The target was the ribosomal processing cysteine protease Prp from Aerococcus, with this sequence: MIQAKFKCKDGSFVSMTVLGHALSGEYGHDIVCAAVSTLTFSLVNNLERLTQVAPIVDLDPDGGYLYCEIPADLDESQARIAQILFKSCYYALKDDVSASQPDYLQVSLNK

The starting design was a nanobody: EVQLVESGGGLVQPGGSLRLSCAASGFTFSRYSMSWVRQAPGKGLEWVADISARRGKLYYVDSVKGRFTISRDNAKKSLYLQMNSLRAEDTAVYYCARGVMKDLGALYFRHRGQGTLVTVSS

A model of the two together, with the target as the first chain:
Amino acid sequence: MIQAKFKCKDGSFVSMTVLGHALSGEYGHDIVCAAVSTLTFSLVNNLERLTQVAPIVDLDPDGGYLYCEIPADLDESQARIAQILFKSCYYALKDDVSASQPDYLQVSLNK
Amino acid sequence: EVQLVESGGGLVQPGGSLRLSCAASGFTFSRYSMSWVRQAPGKGLEWVADISARRGKLYYVDSVKGRFTISRDNAKKSLYLQMNSLRAEDTAVYYCARGVMKDLGALYFRHRGQGTLVTVSS
Repeated sequence: MIQAKFKCKDGSFVSMTVLGHALSGEYGHDIVCAAVSTLTFSLVNNLERLTQVAPIVDLDPDGGYLYCEIPADLDESQARIAQILFKSCYYALKDDVSASQPDYLQVSLNK
Repeated sequence: EVQLVESGGGLVQPGGSLRLSCAASGFTFSRYSMSWVRQAPGKGLEWVADISARRGKLYYVDSVKGRFTISRDNAKKSLYLQMNSLRAEDTAVYYCARGVMKDLGALYFRHRGQGTLVTVSS
């Protein structure tokens, strides 16, 4: 089971934690791993590309753990972009992947 | 601008030791997992070792376990690789890389340095 956990504070996204997306050899799981990895790498890369400020990132090189946090030093324009990117990734994972593959991916949003 | 500059490579005999260094600039070094990757002559990139940013975890490819030690100094914004008991198969260009993820049999990263050559030869 892959878990994607989003944290919000005061209505704004703060961070994302992804667990269990390492390859297992199970076909259905590994297809979902590929989708999750692509969407979450895109979030990390596009945060830096589009805000010009690198997000806070920690990861397991084998792919079983990824943490991404919005840095506190963004200006108003950059923060707005970061929120759109997080929201886009959240909906893609929740509505476009997990909804059709609930046995392999759970998406949660915690305050 | 993210910059990673490797140093410390050279020619060494089998069984010898080298210490690689990587100077990082242009980003908050302490916030990122850092890796060493290598490319042997005529081969693709191979991930070698990683040190996590926040969890204190060290990771190694099986072929270097017990011989190589990755470390970092966040105050100096520097990454290190201590290589002991070197073998001919360790001959490669070694790259310092930020945020390397291995997934689906491929390496994913955006930033690496220019590399430093390690040659292990009699």

Structures and binding changes alike were computed, with nothing measured in the lab. Residues are numbered sequentially along each chain, not by an antibody scheme.

The binder's CDR1 and CDR2 lay along the target strand from Ile56 to Asp60, with polar contacts converging on Asp58. CDR3 reached across to the target helix bearing Ser37, Phe41 and Glu48. This design was the first lead.

## Mutant 1: S33I

The binder's Ser33, in CDR1, hydrogen-bonded to target Asp58 and the Leu59 backbone. S33I yielded a looser predicted binder than the starting design. No reliable pose emerged, but isoleucine probably suffered from bringing branched bulk and no hydroxyl to a polar site.

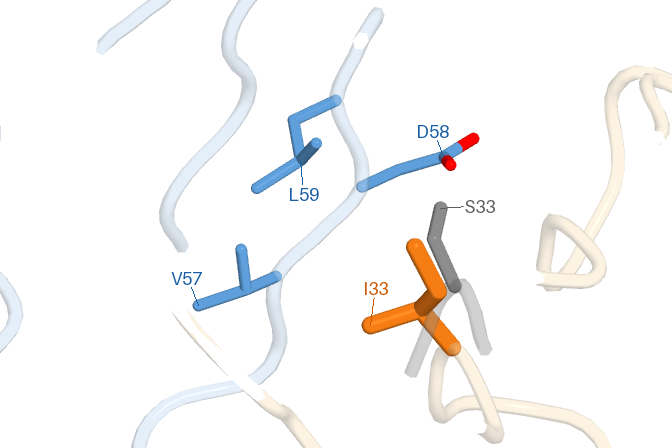
S33I beside target Val57, Asp58 and Leu59, with the old side chain gray, the new one orange and target residues blue. Throughout, dashed lines are the polar contacts of just the one model drawn; some don't hold up in repeat predictions, and the text doesn't count them.

## Mutant 2: D50Y, R55A

In CDR2, Asp50 touched target Pro61, while Arg55 formed a salt bridge with target Asp58, bonded to the Leu59 backbone and rested on Tyr65. The pair was a predicted setback against the current lead. The pose was uncertain, though losing arginine's contacts was a plausible cause.

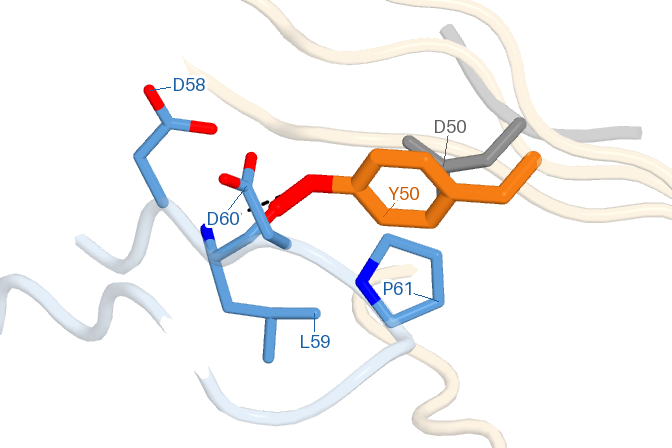
D50Y near target Asp60 and Pro61.

## Mutant 3: Y59R, K102V

CDR2's Tyr59 lay against target Asp60 and Pro61; CDR3's Lys102 shared a backbone hydrogen bond with that proline and paired with target Asp62. Carrying both substitutions, the binder was impaired in modelled binding. Without a dependable pose, the lost ring and lost salt bridge both remained suspects.

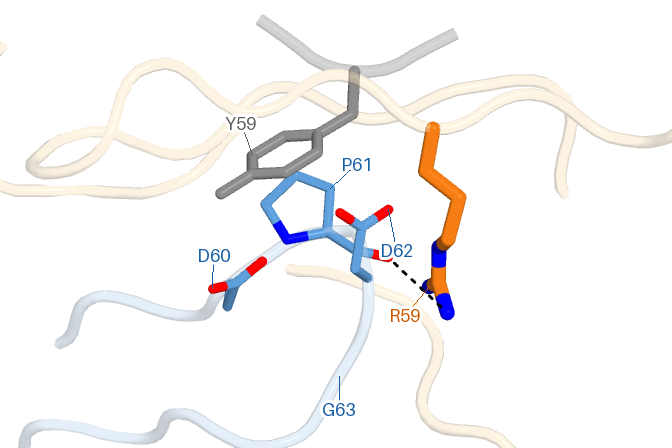
Y59R near target Asp60, Pro61 and Asp62.

## Mutant 4: L104I, Y108L

In CDR3, Leu104 touched target Leu23 and Ala34, while Tyr108 had no consistent partner. This mutant was predicted to grip less firmly than the current lead. It could not be placed with confidence, leaving the cause unexplained.

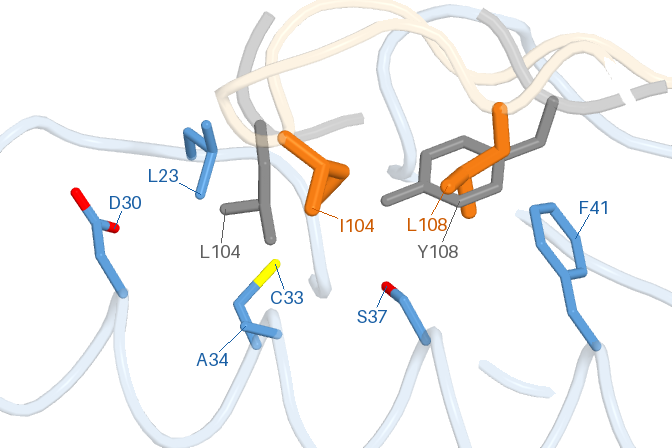
L104I and Y108L with target Leu23, Ala34, Ser37 and Phe41.

## Mutant 5: R98G

Arg98 in CDR3 formed a salt bridge with target Glu48. Per the model, binding after R98G moved neither up nor down appreciably, and the lead was retained. Glycine made no lasting contact, but binder Arg110 gained a hydrogen bond to target Asn45, perhaps offsetting the loss.

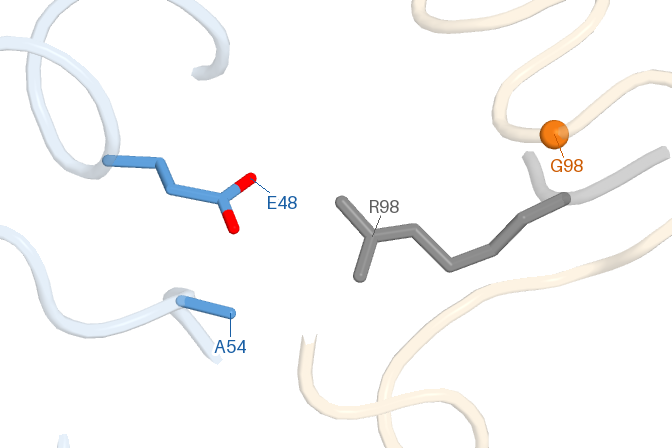
R98G near target Glu48 and Ala54.

## Mutant 6: S33N, Y108R

The binder was altered at Ser33, which bonded to target Asp58 and Leu59, and at the unengaged Tyr108. Its predicted grip stayed about as it was, so neither substitution was kept. Asn33 touched target Leu59 without serine's hydrogen bonds, while Arg108 lay against target Phe41. Loss and gain may have cancelled.

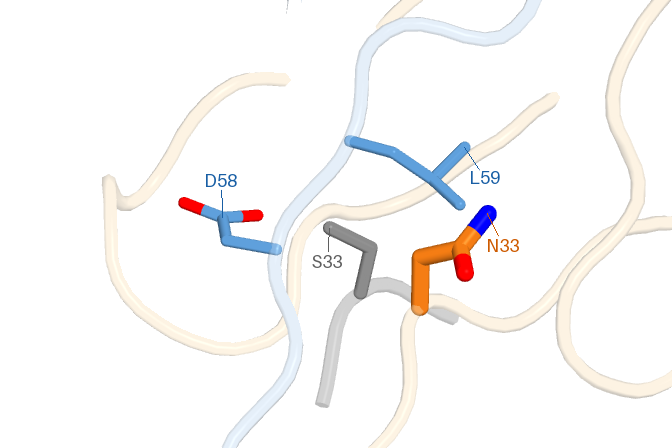
S33N beside target Asp58 and Leu59.

## Mutant 7: Y32W, V100F, M101P

CDR1's Tyr32 touched target Ala54 and Val57 and bonded to the Pro55 backbone. In CDR3, Val100 only grazed target Leu59 and Pro61, and Met101 contacted target Phe41 and Leu59. Together the substitutions yielded a tighter predicted binder, which became the current lead.

Trp32 kept tyrosine's contacts and added packing against target Val44 and Pro55, while Phe100 and Pro101 both met target Phe41. The larger rings probably covered the hydrophobic surface between helix and strand more fully, although no single substitution could be credited.

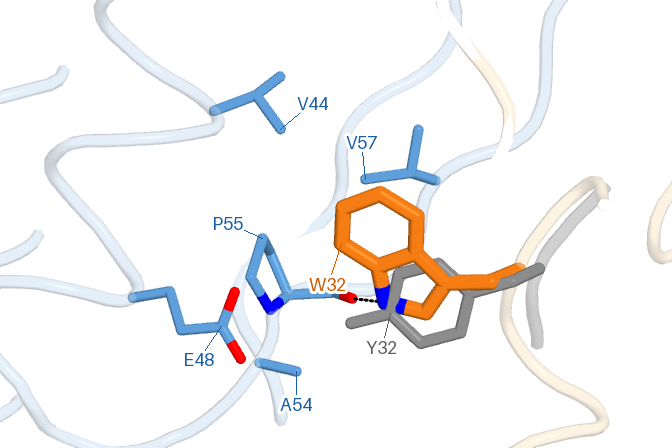
Y32W among target Val44, Ala54, Pro55 and Val57.

## Mutant 8: S33Y, G99S, R110S

Binder Ser33 hydrogen-bonded to target Val57, Asp58 and Leu59. In CDR3, Gly99 brushed target Phe41 and Leu59, and Arg110 sat near the similarly charged target Arg49. The combination was a large predicted setback. No trustworthy pose resulted; crowding at the two small residues may have outweighed any relief of repulsion.

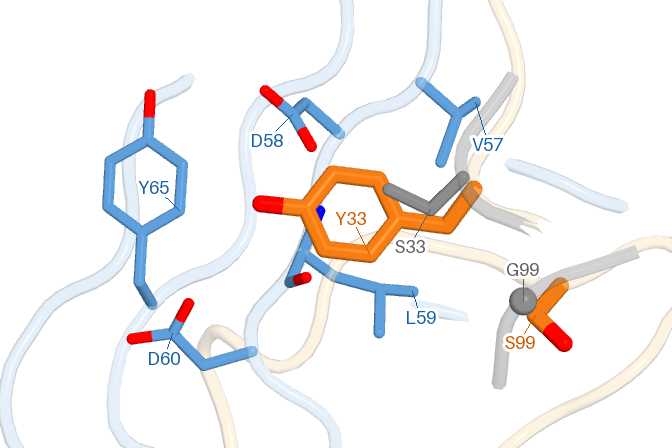
S33Y and G99S laid onto the earlier design's pose, near target Val57, Asp58 and Leu59.

## Mutant 9: T28D

Thr28 in CDR1 had no persistent contact with the target. Carrying T28D, the binder was improved in predicted binding and became the current lead. Asp28 found no partner either, so the contacts did not explain the gain.

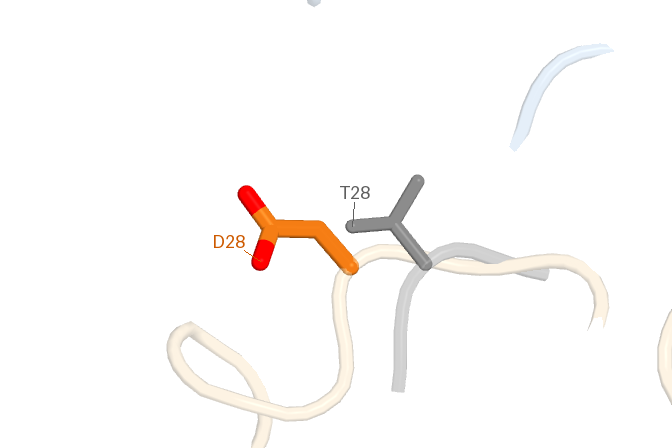
T28D, with no target residue close enough to draw.

## Mutant 10: R55V

Binder Arg55 paired with target Asp58 and Asp60, bonded to the Leu59 backbone and touched Tyr65. R55V yielded a binder expected to grip less firmly than the current lead. Valine held none of these contacts, although binder Lys102 gained a salt bridge to target Asp62. The acidic patch apparently needed a long, positive side chain.

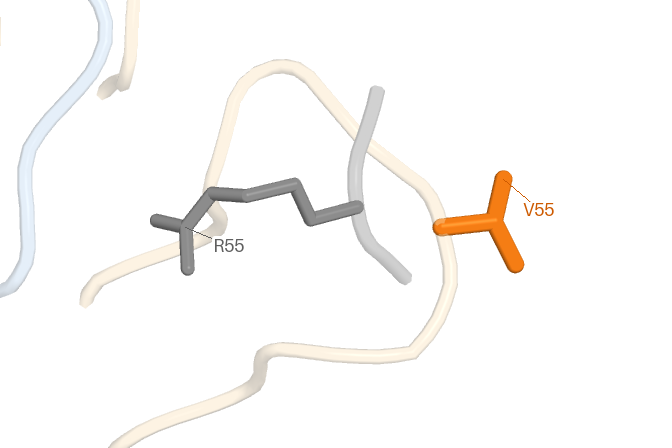
R55V, with the old binder laid onto the new pose and no target residue close enough to draw.

## Mutant 11: F29L, D103F

CDR1's Phe29 made no regular target contact, and CDR3's Asp103 touched target Leu23. Per the model, binding moved upward, and this mutant became the current lead.

Leu29 remained unengaged, whereas Phe103 settled against target Ser37, Thr38 and Phe41. Binder Arg31 gained contacts, including a salt bridge to target Asp73, while some packing elsewhere was lost. An aromatic ring plausibly suited the helix face better than a carboxylate, but the two substitutions were not separated.

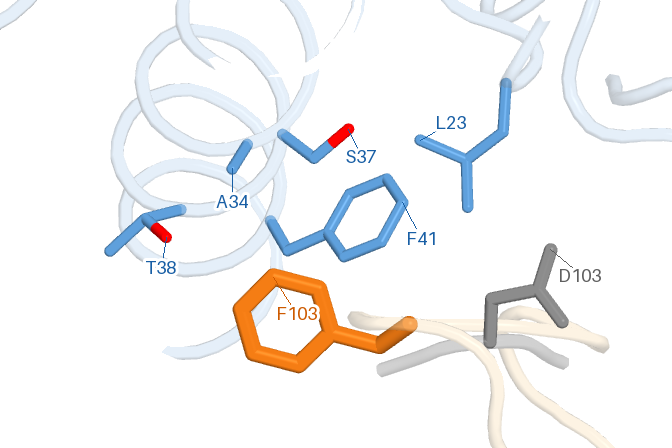
D103F with target Leu23, Ser37, Thr38 and Phe41.

## Mutant 12: W32V, R55G, F100Y

The binder was altered at Trp32, which covered target Val44 and Val57; at Arg55, which bridged target Asp58 and Asp60; and at Phe100, by then nestled among target Phe41, Val44, Leu59 and Leu66. Its predicted grip was greatly loosened. No pose was reliable, but removing two large side chains and adding a hydroxyl in nonpolar surroundings could each have contributed.

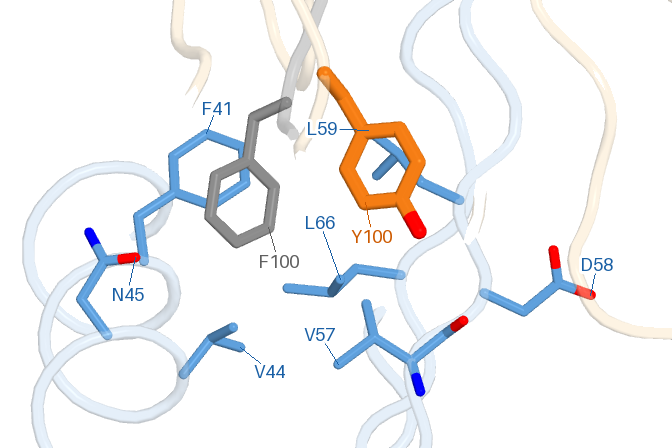
F100Y among target Phe41, Val44, Leu59 and Leu66.

## Mutant 13: R54Y, R55K, Y59T

In CDR2, Arg54 touched target Ile56 and paired with Glu69, Arg55 engaged both target aspartates, and Tyr59 bonded to target Asp60 and rested on Pro61. These substitutions yielded a far looser predicted binder than the current lead.

Tyr54 kept only target Ile56, Thr59 kept only target Pro61, and Lys55 found no stable partner. Loss of the polar network was the likely cause; in this combination, positive charge alone did not replace arginine.

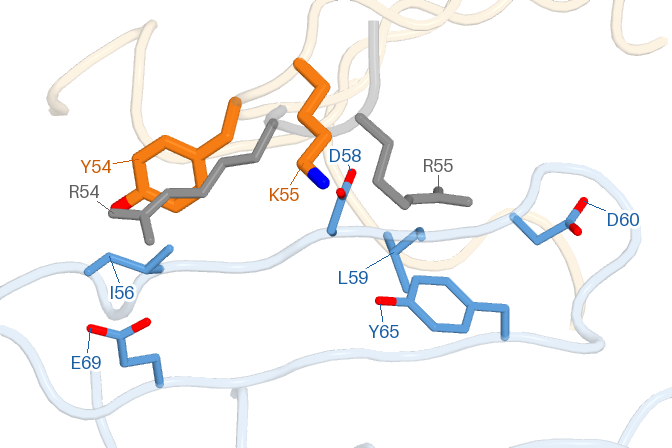
R55K and R54Y near target Ile56, Asp58, Asp60 and Glu69.

## Mutant 14: R55I, F100V

Binder Arg55 held target Asp58 and Asp60, while Phe100 filled the hydrophobic patch around target Phe41. Replacing both was a major predicted setback. Ile55 disengaged and Val100 merely grazed target Leu59, suggesting that both a polar and a hydrophobic anchor had been weakened.

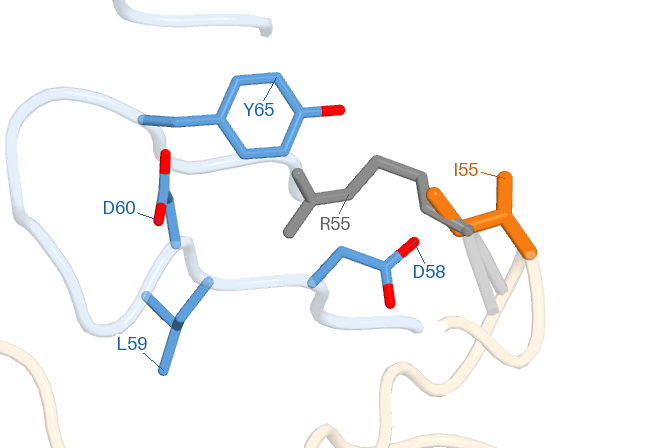
R55I near target Asp58, Asp60 and Tyr65.

## Mutant 15: W32Y, F100V, F103Y

The binder's Trp32, Phe100 and Phe103 together covered the target helix from Ser37 to Val44, along with target Val57, Leu59 and Leu66. Carrying these substitutions, the binder was severely impaired in computed binding.

Tyr32 missed target Val44, and Val100 made only glancing contact. Tyr103 bonded to target Ser37 and touched Leu23 and Asp62, leaving Thr38 and Phe41. Reduced hydrophobic coverage of the helix probably accounted for the decline.

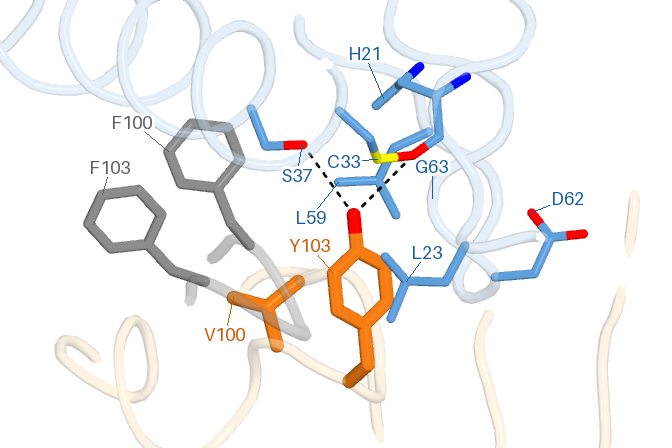
F103Y and F100V near target Leu23, Ser37, Leu59 and Asp62, with the old binder laid onto the new pose.

## Mutant 16: W32Y, P101I

Binder Trp32 touched target Val44 and Val57 and bonded to the Pro55 backbone; binder Pro101 lay against target Leu59 and Pro61. The mutant was predicted to grip far less firmly than the current lead.

Tyr32 bonded to target Glu48 but lost Val44 and the Pro55 bond. Ile101 contacted target Phe41 and Leu59, while binder Phe100 lost target Phe41 and Val44. Proline may have shaped the loop to seat its neighbour, though the smaller ring at position 32 could also have been responsible.

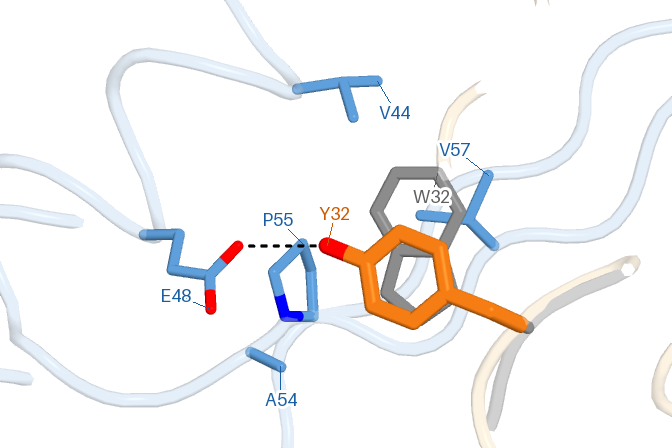
W32Y near target Val44, Glu48, Pro55 and Val57.

## The resulting design and what the target favored

The best design was mutant 11, carrying T28D, F29L, Y32W, V100F, M101P and D103F: EVQLVESGGGLVQPGGSLRLSCAASGFDLSRWSMSWVRQAPGKGLEWVADISARRGKLYYVDSVKGRFTISRDNAKKSLYLQMNSLRAEDTAVYYCARGFPKFLGALYFRHRGQGTLVTVSS

Its predicted binding was far better than the starting design's, with moderate confidence in the modelled interface.

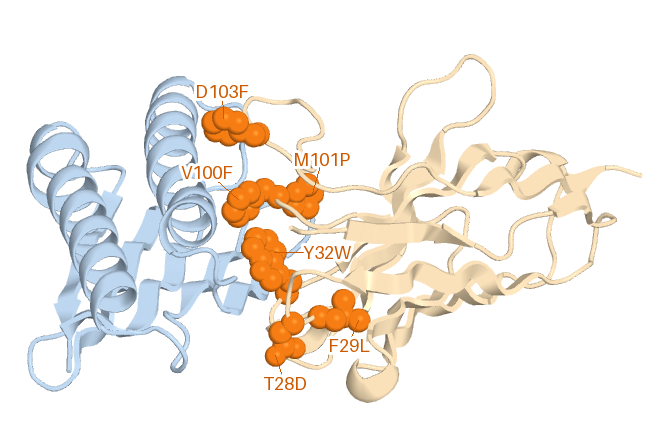
The final complex, with the target pale blue, the binder pale orange and side chains that differ from the start as orange spheres.

The predictions favored polar contacts along the target strand. Binder Arg31 and Ser33 made backbone hydrogen bonds with target Val57, and the small serine also bonded to target Asp58. Binder Arg55 engaged target Asp58 and Asp60, supported by Arg54 and Tyr59 in CDR2. Single substitutions backed keeping Ser33 and Arg55, whereas the binder's Arg98 salt bridge appeared dispensable in the starting design.

Toward the target helix, the predictions favored large hydrophobic rings on the binder: Trp32, Phe100 and Phe103, accompanied by Pro101. That evidence came from combined substitutions. Binder Asp28 was also favored, for no visible reason. Designs fared worse in the model when they put a bulky hydrophobic residue at position 33, replaced Arg55, or included smaller or more polar substitutes for those three rings.